# Recognizing an open strand surface on an ATP synthase subunit

An exposed β-sheet poses an awkward chemical problem: its nonpolar side chains lie among polar ones, and a partner must cover the first without stranding the second away from water. Here the target was a Bacteroidota protein containing the N-terminal domain of the ATP synthase F1 delta/epsilon subunit. Its site mixed I6, V39, V81 and L92 with Q83, S85 and a charged rim, as the sequences below show.

The target: MEVHIISPEGDVFQGTADAVFLPGTLGGFEVLDGHAPLVSTLGKGQVLVRRAAGFSDARMREGLAPQGEGTELSLEVSSGVAQTSEGRLTVLID

The starting 91-residue minibinder: MKIIIFEMTGEEALEALAQYDVTKFPSTEDRIITARLKDKETGQKFAALIEFSEDYETNPNATATAYILYPKGAKPPKDHFLPNFQIRIER

In silico complex, binder last:
Amino acid sequence: MEVHIISPEGDVFQGTADAVFLPGTLGGFEVLDGHAPLVSTLGKGQVLVRRAAGFSDARMREGLAPQGEGTELSLEVSSGVAQTSEGRLTVLID
Amino acid sequence: MKIIIFEMTGEEALEALAQYDVTKFPSTEDRIITARLKDKETGQKFAALIEFSEDYETNPNATATAYILYPKGAKPPKDHFLPNFQIRIER
Repeated sequence: MEVHIISPEGDVFQGTADAVFLPGTLGGFEVLDGHAPLVSTLGKGQVLVRRAAGFSDARMREGLAPQGEGTELSLEVSSGVAQTSEGRLTVLID
Repeated sequence: MKIIIFEMTGEEALEALAQYDVTKFPSTEDRIITARLKDKETGQKFAALIEFSEDYETNPNATATAYILYPKGAKPPKDHFLPNFQIRIER
């Protein structure tokens, strides 16, 4: 699954992921490859990006460091919107 | 900071976008515009996702929902609207 996370100030993350957890305003949810198309608002929480193969080929904002032996990336957000379609996930965060 | 949501016509959304410095991102959906925007006069940066009810290039009756996101610590407009998105409604 291709993932692109952006903010008003610039790009945050671009790469592939196995799953992304998003703090939806109606409750947390997870996006996997093949997820049905949607647009969903995000509230305060963490966006969690998982890739078993790690993130060595990803581009990410300065200061971001994967955890969980390099397989998990966590971003703290207060608001946002996520859009999924055709094996792609785009997330706008503050 | 909370996300700000506007409902408008597709035409109003396109007119509003034309008033900013816009960097669009690739989308697999013809009815989705995702962009970073910058106010030409104030320099205020924000991001937007605009969802049209259908393909806005082929249907003049499309409606739009704009999801607007300001940077952390930014102060959105007093009325929580982007003035340029509502120029046809305000006097």

All structures were models, and every verdict on binding was computed from them rather than measured. Each candidate was compared with the baseline, the best design up to that point. Residues belong to the binder unless marked as the target's.

## The strand face and the loop beside it

The first candidate combined I3L, F25M, I32D and L69F, and computed binding went down sharply. No reliable pose emerged. Originally, I3 had rested on target T41 and V81, F25 on target H4 and I6, I32 on target Q83, and L69 on target G80 and L92 through D94. Burying an aspartate or crowding in a phenyl ring could each have been costly.

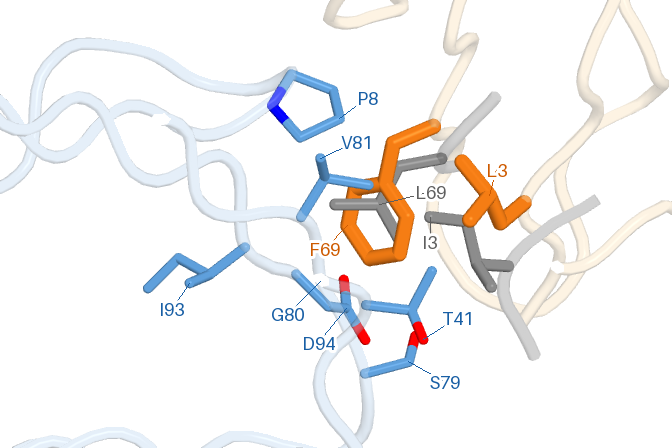
L69F and I3L near target T41, G80, V81 and I93, with old side chains gray, new ones orange and target residues blue. The close-ups each come from a single predicted structure, whose polar contacts are dashed; some don't hold up in repeat predictions, and the text doesn't count them.

E29S, T34N, K45I and F46Y together brought a large predicted loss, again without a dependable pose. E29 had hydrogen-bonded to target S85 and T34 had lain against target L92, while the other two merely grazed target P8. Asparagine may have been too polar a neighbour for that leucine.

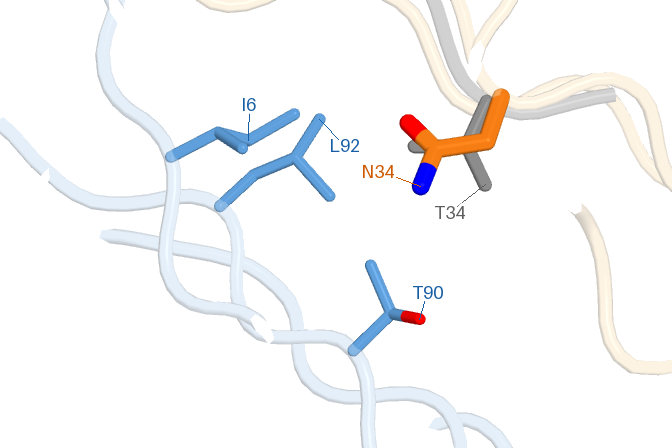
T34N with target I6, T90 and L92.

A candidate bearing E29A, I32H, K45R and E51V was expected to be a weaker binder. H32 still met target Q83 and R45 stayed marginal. However, alanine gave up the hydrogen bond to target S85, V51 scarcely reached target V39, and T34 left target L92. The shorter side chains probably thinned the interface.

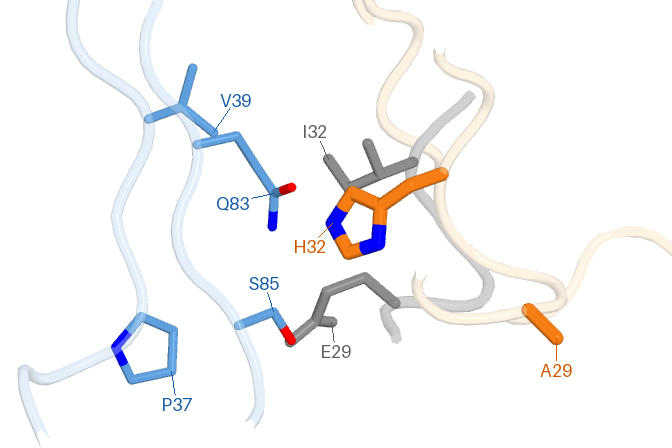
I32H and E29A beside target P37, V39, Q83 and S85.

K2L, A47L, P71M and K72Y were predicted to impair binding. L47 added target I6 and S7 to alanine's partners, target P8 and L92. Yet M71 loosened the packing on target P8 and E9, Y72 did likewise at target D94, and L2 lost a faint contact. Losses at the edge may have outweighed the better filling.

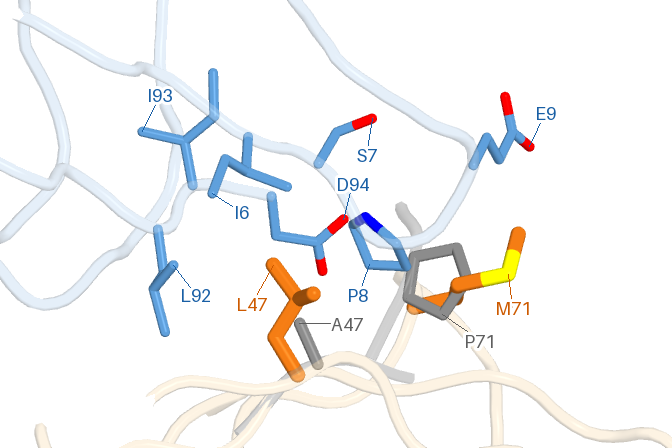
A47L and P71M among target I6, P8, E9, L92 and D94.

## The target's C-terminus and P8 turn

With T28N and L69V, computed binding went up, and this candidate became the baseline. N28 only brushed the target's S85 region, where threonine had made hydrogen bonds. V69 kept target G80, I93 and D94 but released target L92, and R36 lost its salt bridge to target D11. These contacts did not explain the gain, though valine's compact, strand-favoring shape may have helped.

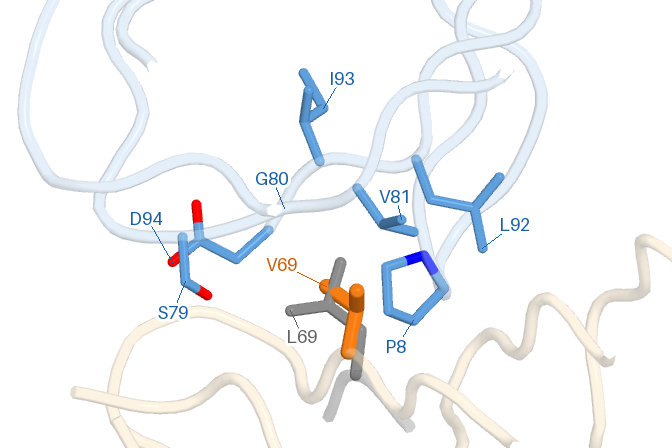
L69V near target G80, L92, I93 and D94.

Pairing R36Q with L49S was predicted to be very harmful, and the complex could not be modelled with confidence. R36 had lain along target S7, P8 and G10, while L49 had covered target V39, V81 and Q83. A small, polar serine would plausibly have left those two valines poorly covered.

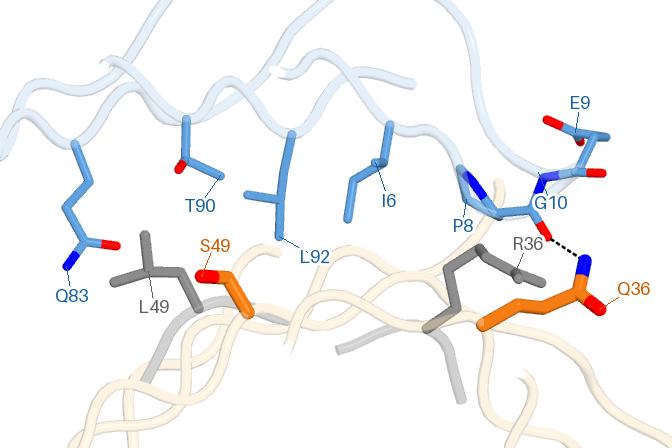
R36Q and L49S with target P8, G10, Q83 and L92.

T34Y and the reversion V69L gave a predicted loss. Tyrosine hydrogen-bonded to target Q83 and met target T90, but gave up threonine's contact with target L92. L69 regained that leucine while losing target D94. Contacts with target E9, G10 and E76 also disappeared, suggesting that the added bulk had shifted the fit.

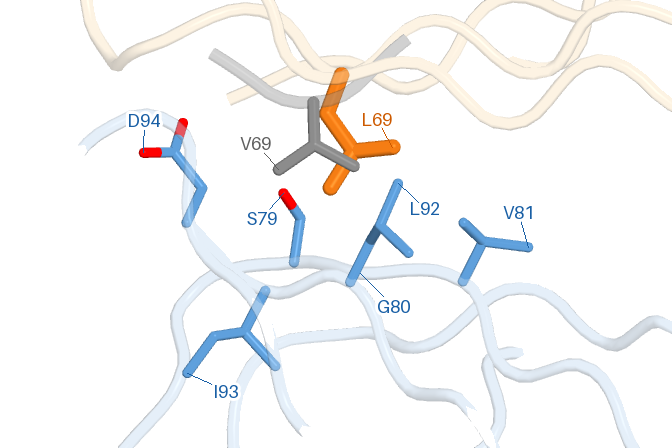
V69L facing target G80, L92, I93 and D94.

Computed binding fell steeply for R36M, A48K, Y67F and K72Q, which yielded no trustworthy pose. The set removed arginine from the target's P8 turn, the tyrosine hydroxyl from beside target T41, and the lysine that had bonded to the target's E76 backbone. It also put a long, charged side chain where alanine had grazed target L92. No single cause could be assigned.

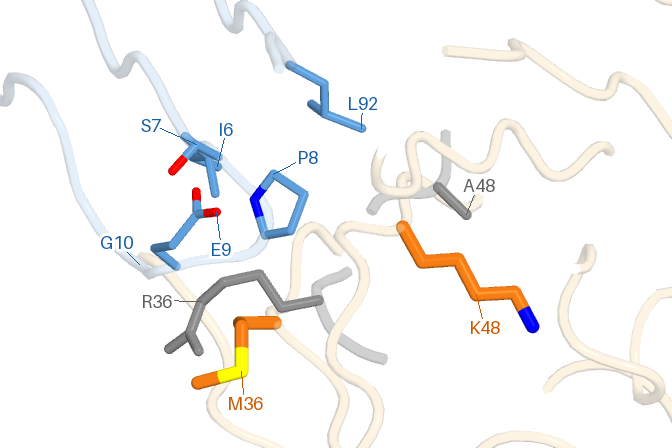
R36M and A48K near target I6, P8, G10 and L92.

## The patch around target I6 and Q83

I3L, F25I, I32V and R91N were predicted to be harmless, leaving the baseline in place. I25 still covered target H4 and I6, and V32 still met target Q83. L3 kept target T41 but not V81, and position 91 remained out of contact. An aromatic ring therefore seemed unnecessary at position 25.

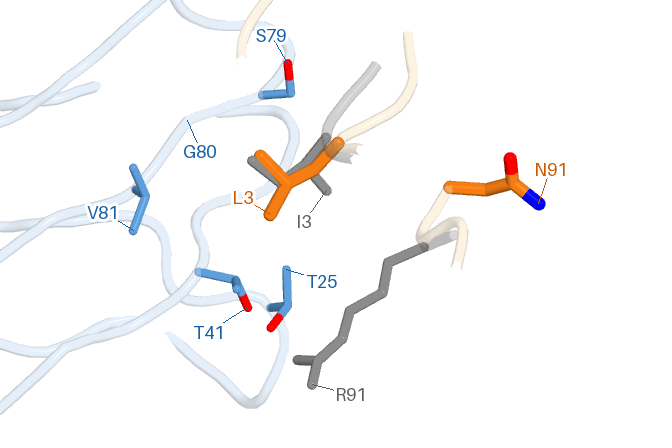
I3L and R91N with target T25, T41 and V81.

The combination of E29D, T34I, A47L and N61D was predicted to improve binding and was carried forward. I34 extended threonine's contact with target L92 to target Q83 and T90, while L47 again spanned target I6 through P8 and L92. D29 dropped its side-chain bond to target S85, but the backbones of S27 and N28 now bonded to target Q83 and S85, respectively. D61 lay outside the interface. Fuller nonpolar packing beside a well-seated loop was a likely explanation, and A47L evidently could belong to either a predicted gain or a loss.

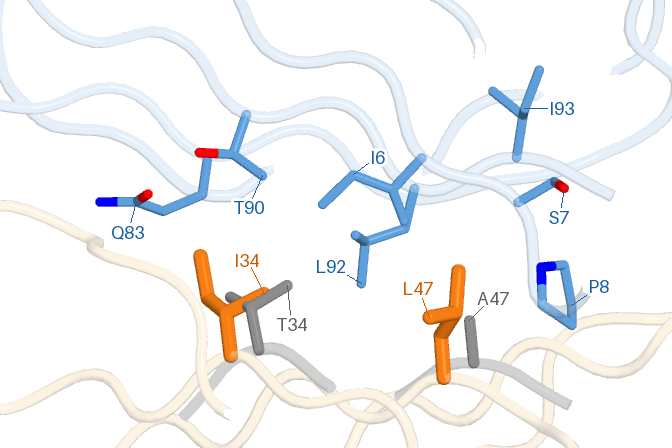
A47L and T34I against target I6, P8, Q83, T90 and L92.

After K2R, I3L, E51Q and Y70F, computed binding was essentially unchanged, so none was kept. R2 gained a salt bridge to target D94 and a hydrogen bond to target S78. L3 traded target S79 for T41, Q51 settled on target V39, and F70 stayed peripheral. Exposed polar pairs often add little because water competes for both partners.

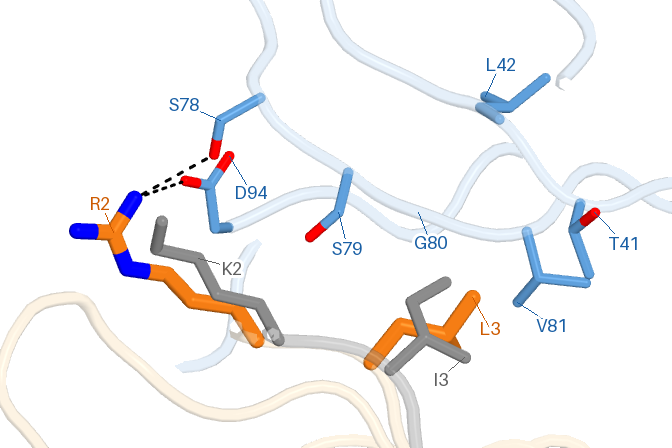
I3L and K2R near target T41, S78, G80 and D94.

K2R, F25S, Y70M and E90L made for a weaker predicted binder. This time R2 formed no salt bridge, and positions 70 and 90 remained marginal. Serine hardly reached target H4 and I6, which phenylalanine had covered, and V69 lost target I93. Uncovering the target's I6 was a plausible cost.

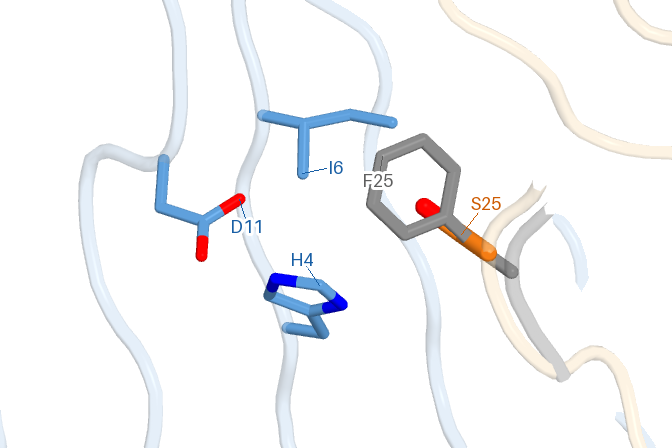
F25S opposite target H4, I6 and D11.

N28I, I34L, L49Q and E90L produced a large predicted loss and no credible pose. By then N28 had been nestled against target S85, E86 and R88, and isoleucine could not reproduce its side-chain bond to the target's E86 backbone. L34 reshaped the packing on target L92, while Q49 brought an amide to the target's valines. Any of these could have contributed.

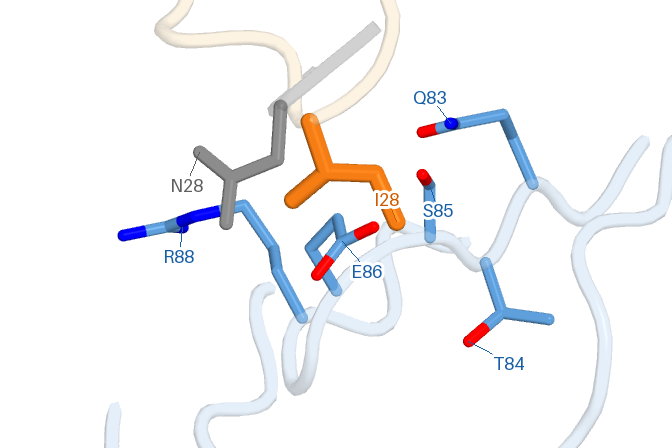
N28I, laid onto the earlier design's pose, beside target S85, E86 and R88.

M1G, I3L, F25I and E90V were predicted to be helpful and formed the next baseline. L3 moved from target S79 and G80 to T41, and I25 kept target I6 while releasing H4. G1 grazed target D94, V90 made no lasting contact, and V69 gained target P8. Since I3L and F25I had also appeared in a neutral candidate, the source of the gain remained unclear.

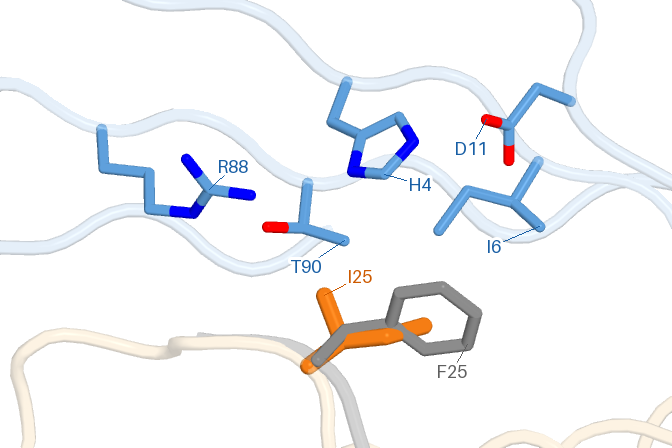
F25I with target H4, I6, R88 and T90.

## The valine patch and its surroundings

Computed binding dropped heavily with N28Y, L47M, L49H and V69Y, and no pose was convincing. Rings replaced the asparagine bonded to the target's S85 and E86, the leucine over its valines, and the valine between its P8 and D94. Flexible methionine took leucine's place by target I6. Crowding seemed likely, though its location was uncertain.

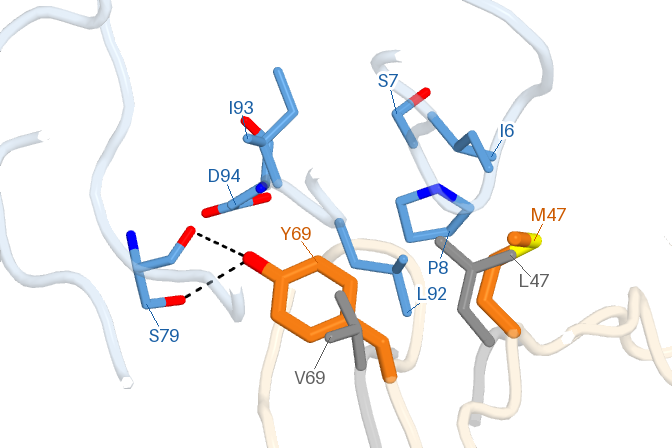
V69Y and L47M among target I6, P8, L92 and D94.

S27T, D29T, I32Y and L47T were predicted to be harmful. T47 retained leucine's partners, and Y32 added target V39 to Q83. However, T27 lost the backbone bond to target Q83, T29 drifted out of contact, and N28 lost its bonds to target S85 and E86. The loop's unseating offered the readiest explanation.

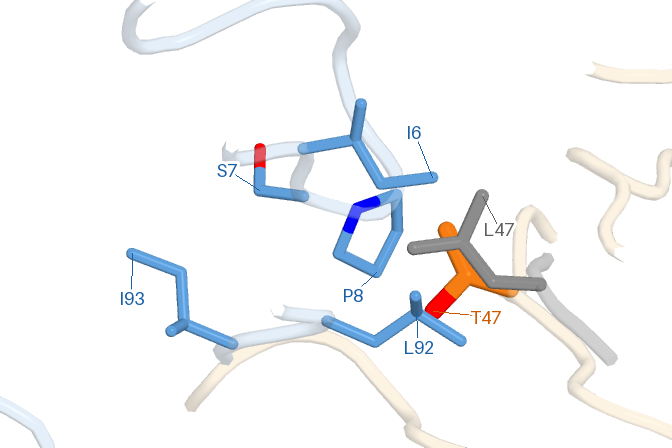
L47T beside target I6, S7, P8 and L92.

A candidate with K2L and L49W was expected to be a much weaker binder. Position 2 stayed peripheral, and tryptophan touched the same target V39, V81 and Q83 as leucine had. Yet P26 lost its hold on target R88, and N28 its bond to the target's E86 backbone. The large indole may have propped the surfaces apart.

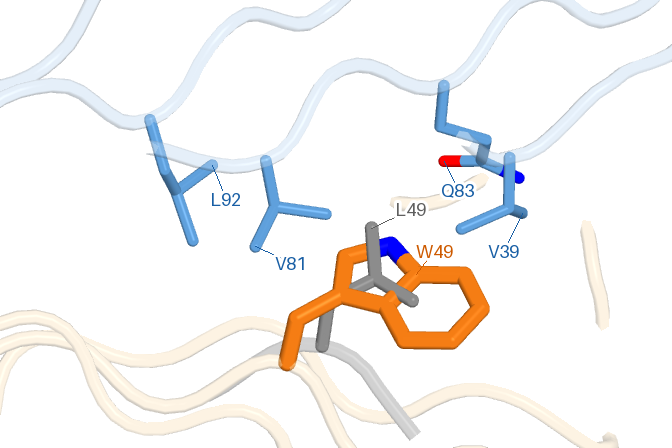
L49W over target V39, V81 and Q83.

L49S, E51K, Y67W and K72F were predicted to impair binding severely, leaving the pose unresolved. L49, E51 and Y67 had all converged on target V39, whereas K72 had only skimmed target E9. Shrinking one member of that trio, reversing another's charge and enlarging the third probably spoiled their joint fit.

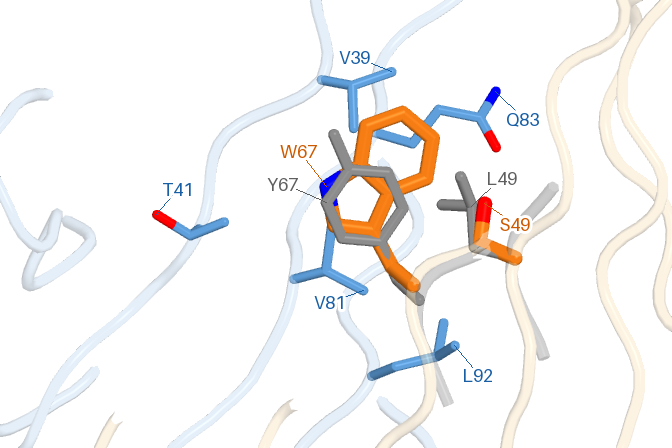
Y67W and L49S around target V39, T41, V81 and Q83.

D29R, A48G, E51K and K72Q led to a predicted loss. R29 reached target P37 and S85 more fully than aspartate had, but K51 slipped from target V39, and positions 48 and 72 stayed marginal. Hydrogen bonds from P26 to target R88 and from N28 to target E86 vanished, so arginine's extra packing may have come at the loop's expense.

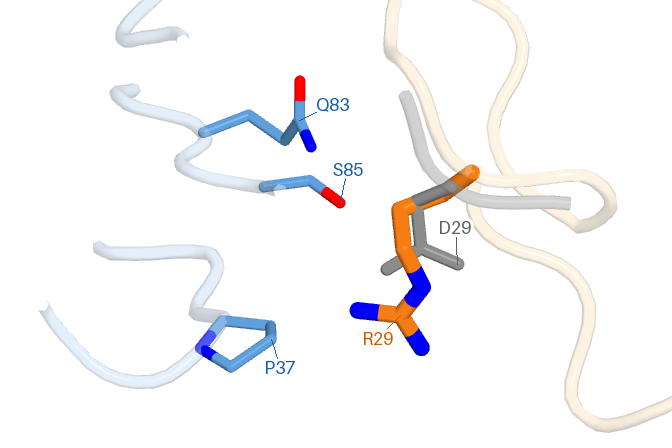
D29R near target P37, Q83 and S85.

## The assembled interface

The best design was the baseline established by M1G, I3L, F25I and E90V, which also carried T28N, L69V, E29D, T34I, A47L and N61D. Its modelled interface was confident, and its computed binding far exceeded that of the start.

The final sequence: GKLIIFEMTGEEALEALAQYDVTKIPSNDDRIIIARLKDKETGQKFLALIEFSEDYETNPDATATAYIVYPKGAKPPKDHFLPNFQIRIVR

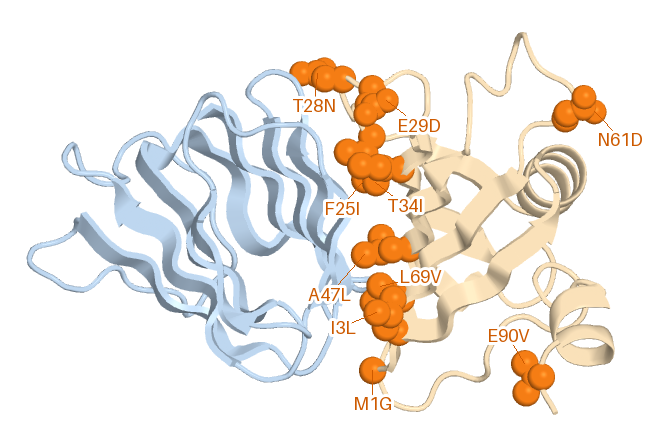
The whole final complex, with the target pale blue, the binder pale orange and side chains that differ from the start as orange spheres.

The predictions favored medium-sized aliphatic side chains across the target's strands: L49 over target V39 and V81, I34 and L47 around target L92, I25 on target I6, and a compact V69 by target P8 and D94. Y67 and L3 covered target T41, isoleucine or valine at position 32 met target Q83, and glutamate or glutamine at 51 bordered target V39. Alongside them, the models favored a P26, S27 and N28 loop hydrogen-bonded to target R88, Q83, S85 and E86, largely through its backbone.

Because substitutions always came in groups, the cautions were inferences. Every candidate that replaced L49, whether with a polar or a bulky residue, suffered a large predicted loss. The predictions also disfavored rings at positions 32, 34 and 69, serine at 25, lysine at 51 and anything that unseated the loop, and an added salt bridge at the rim brought no evident reward.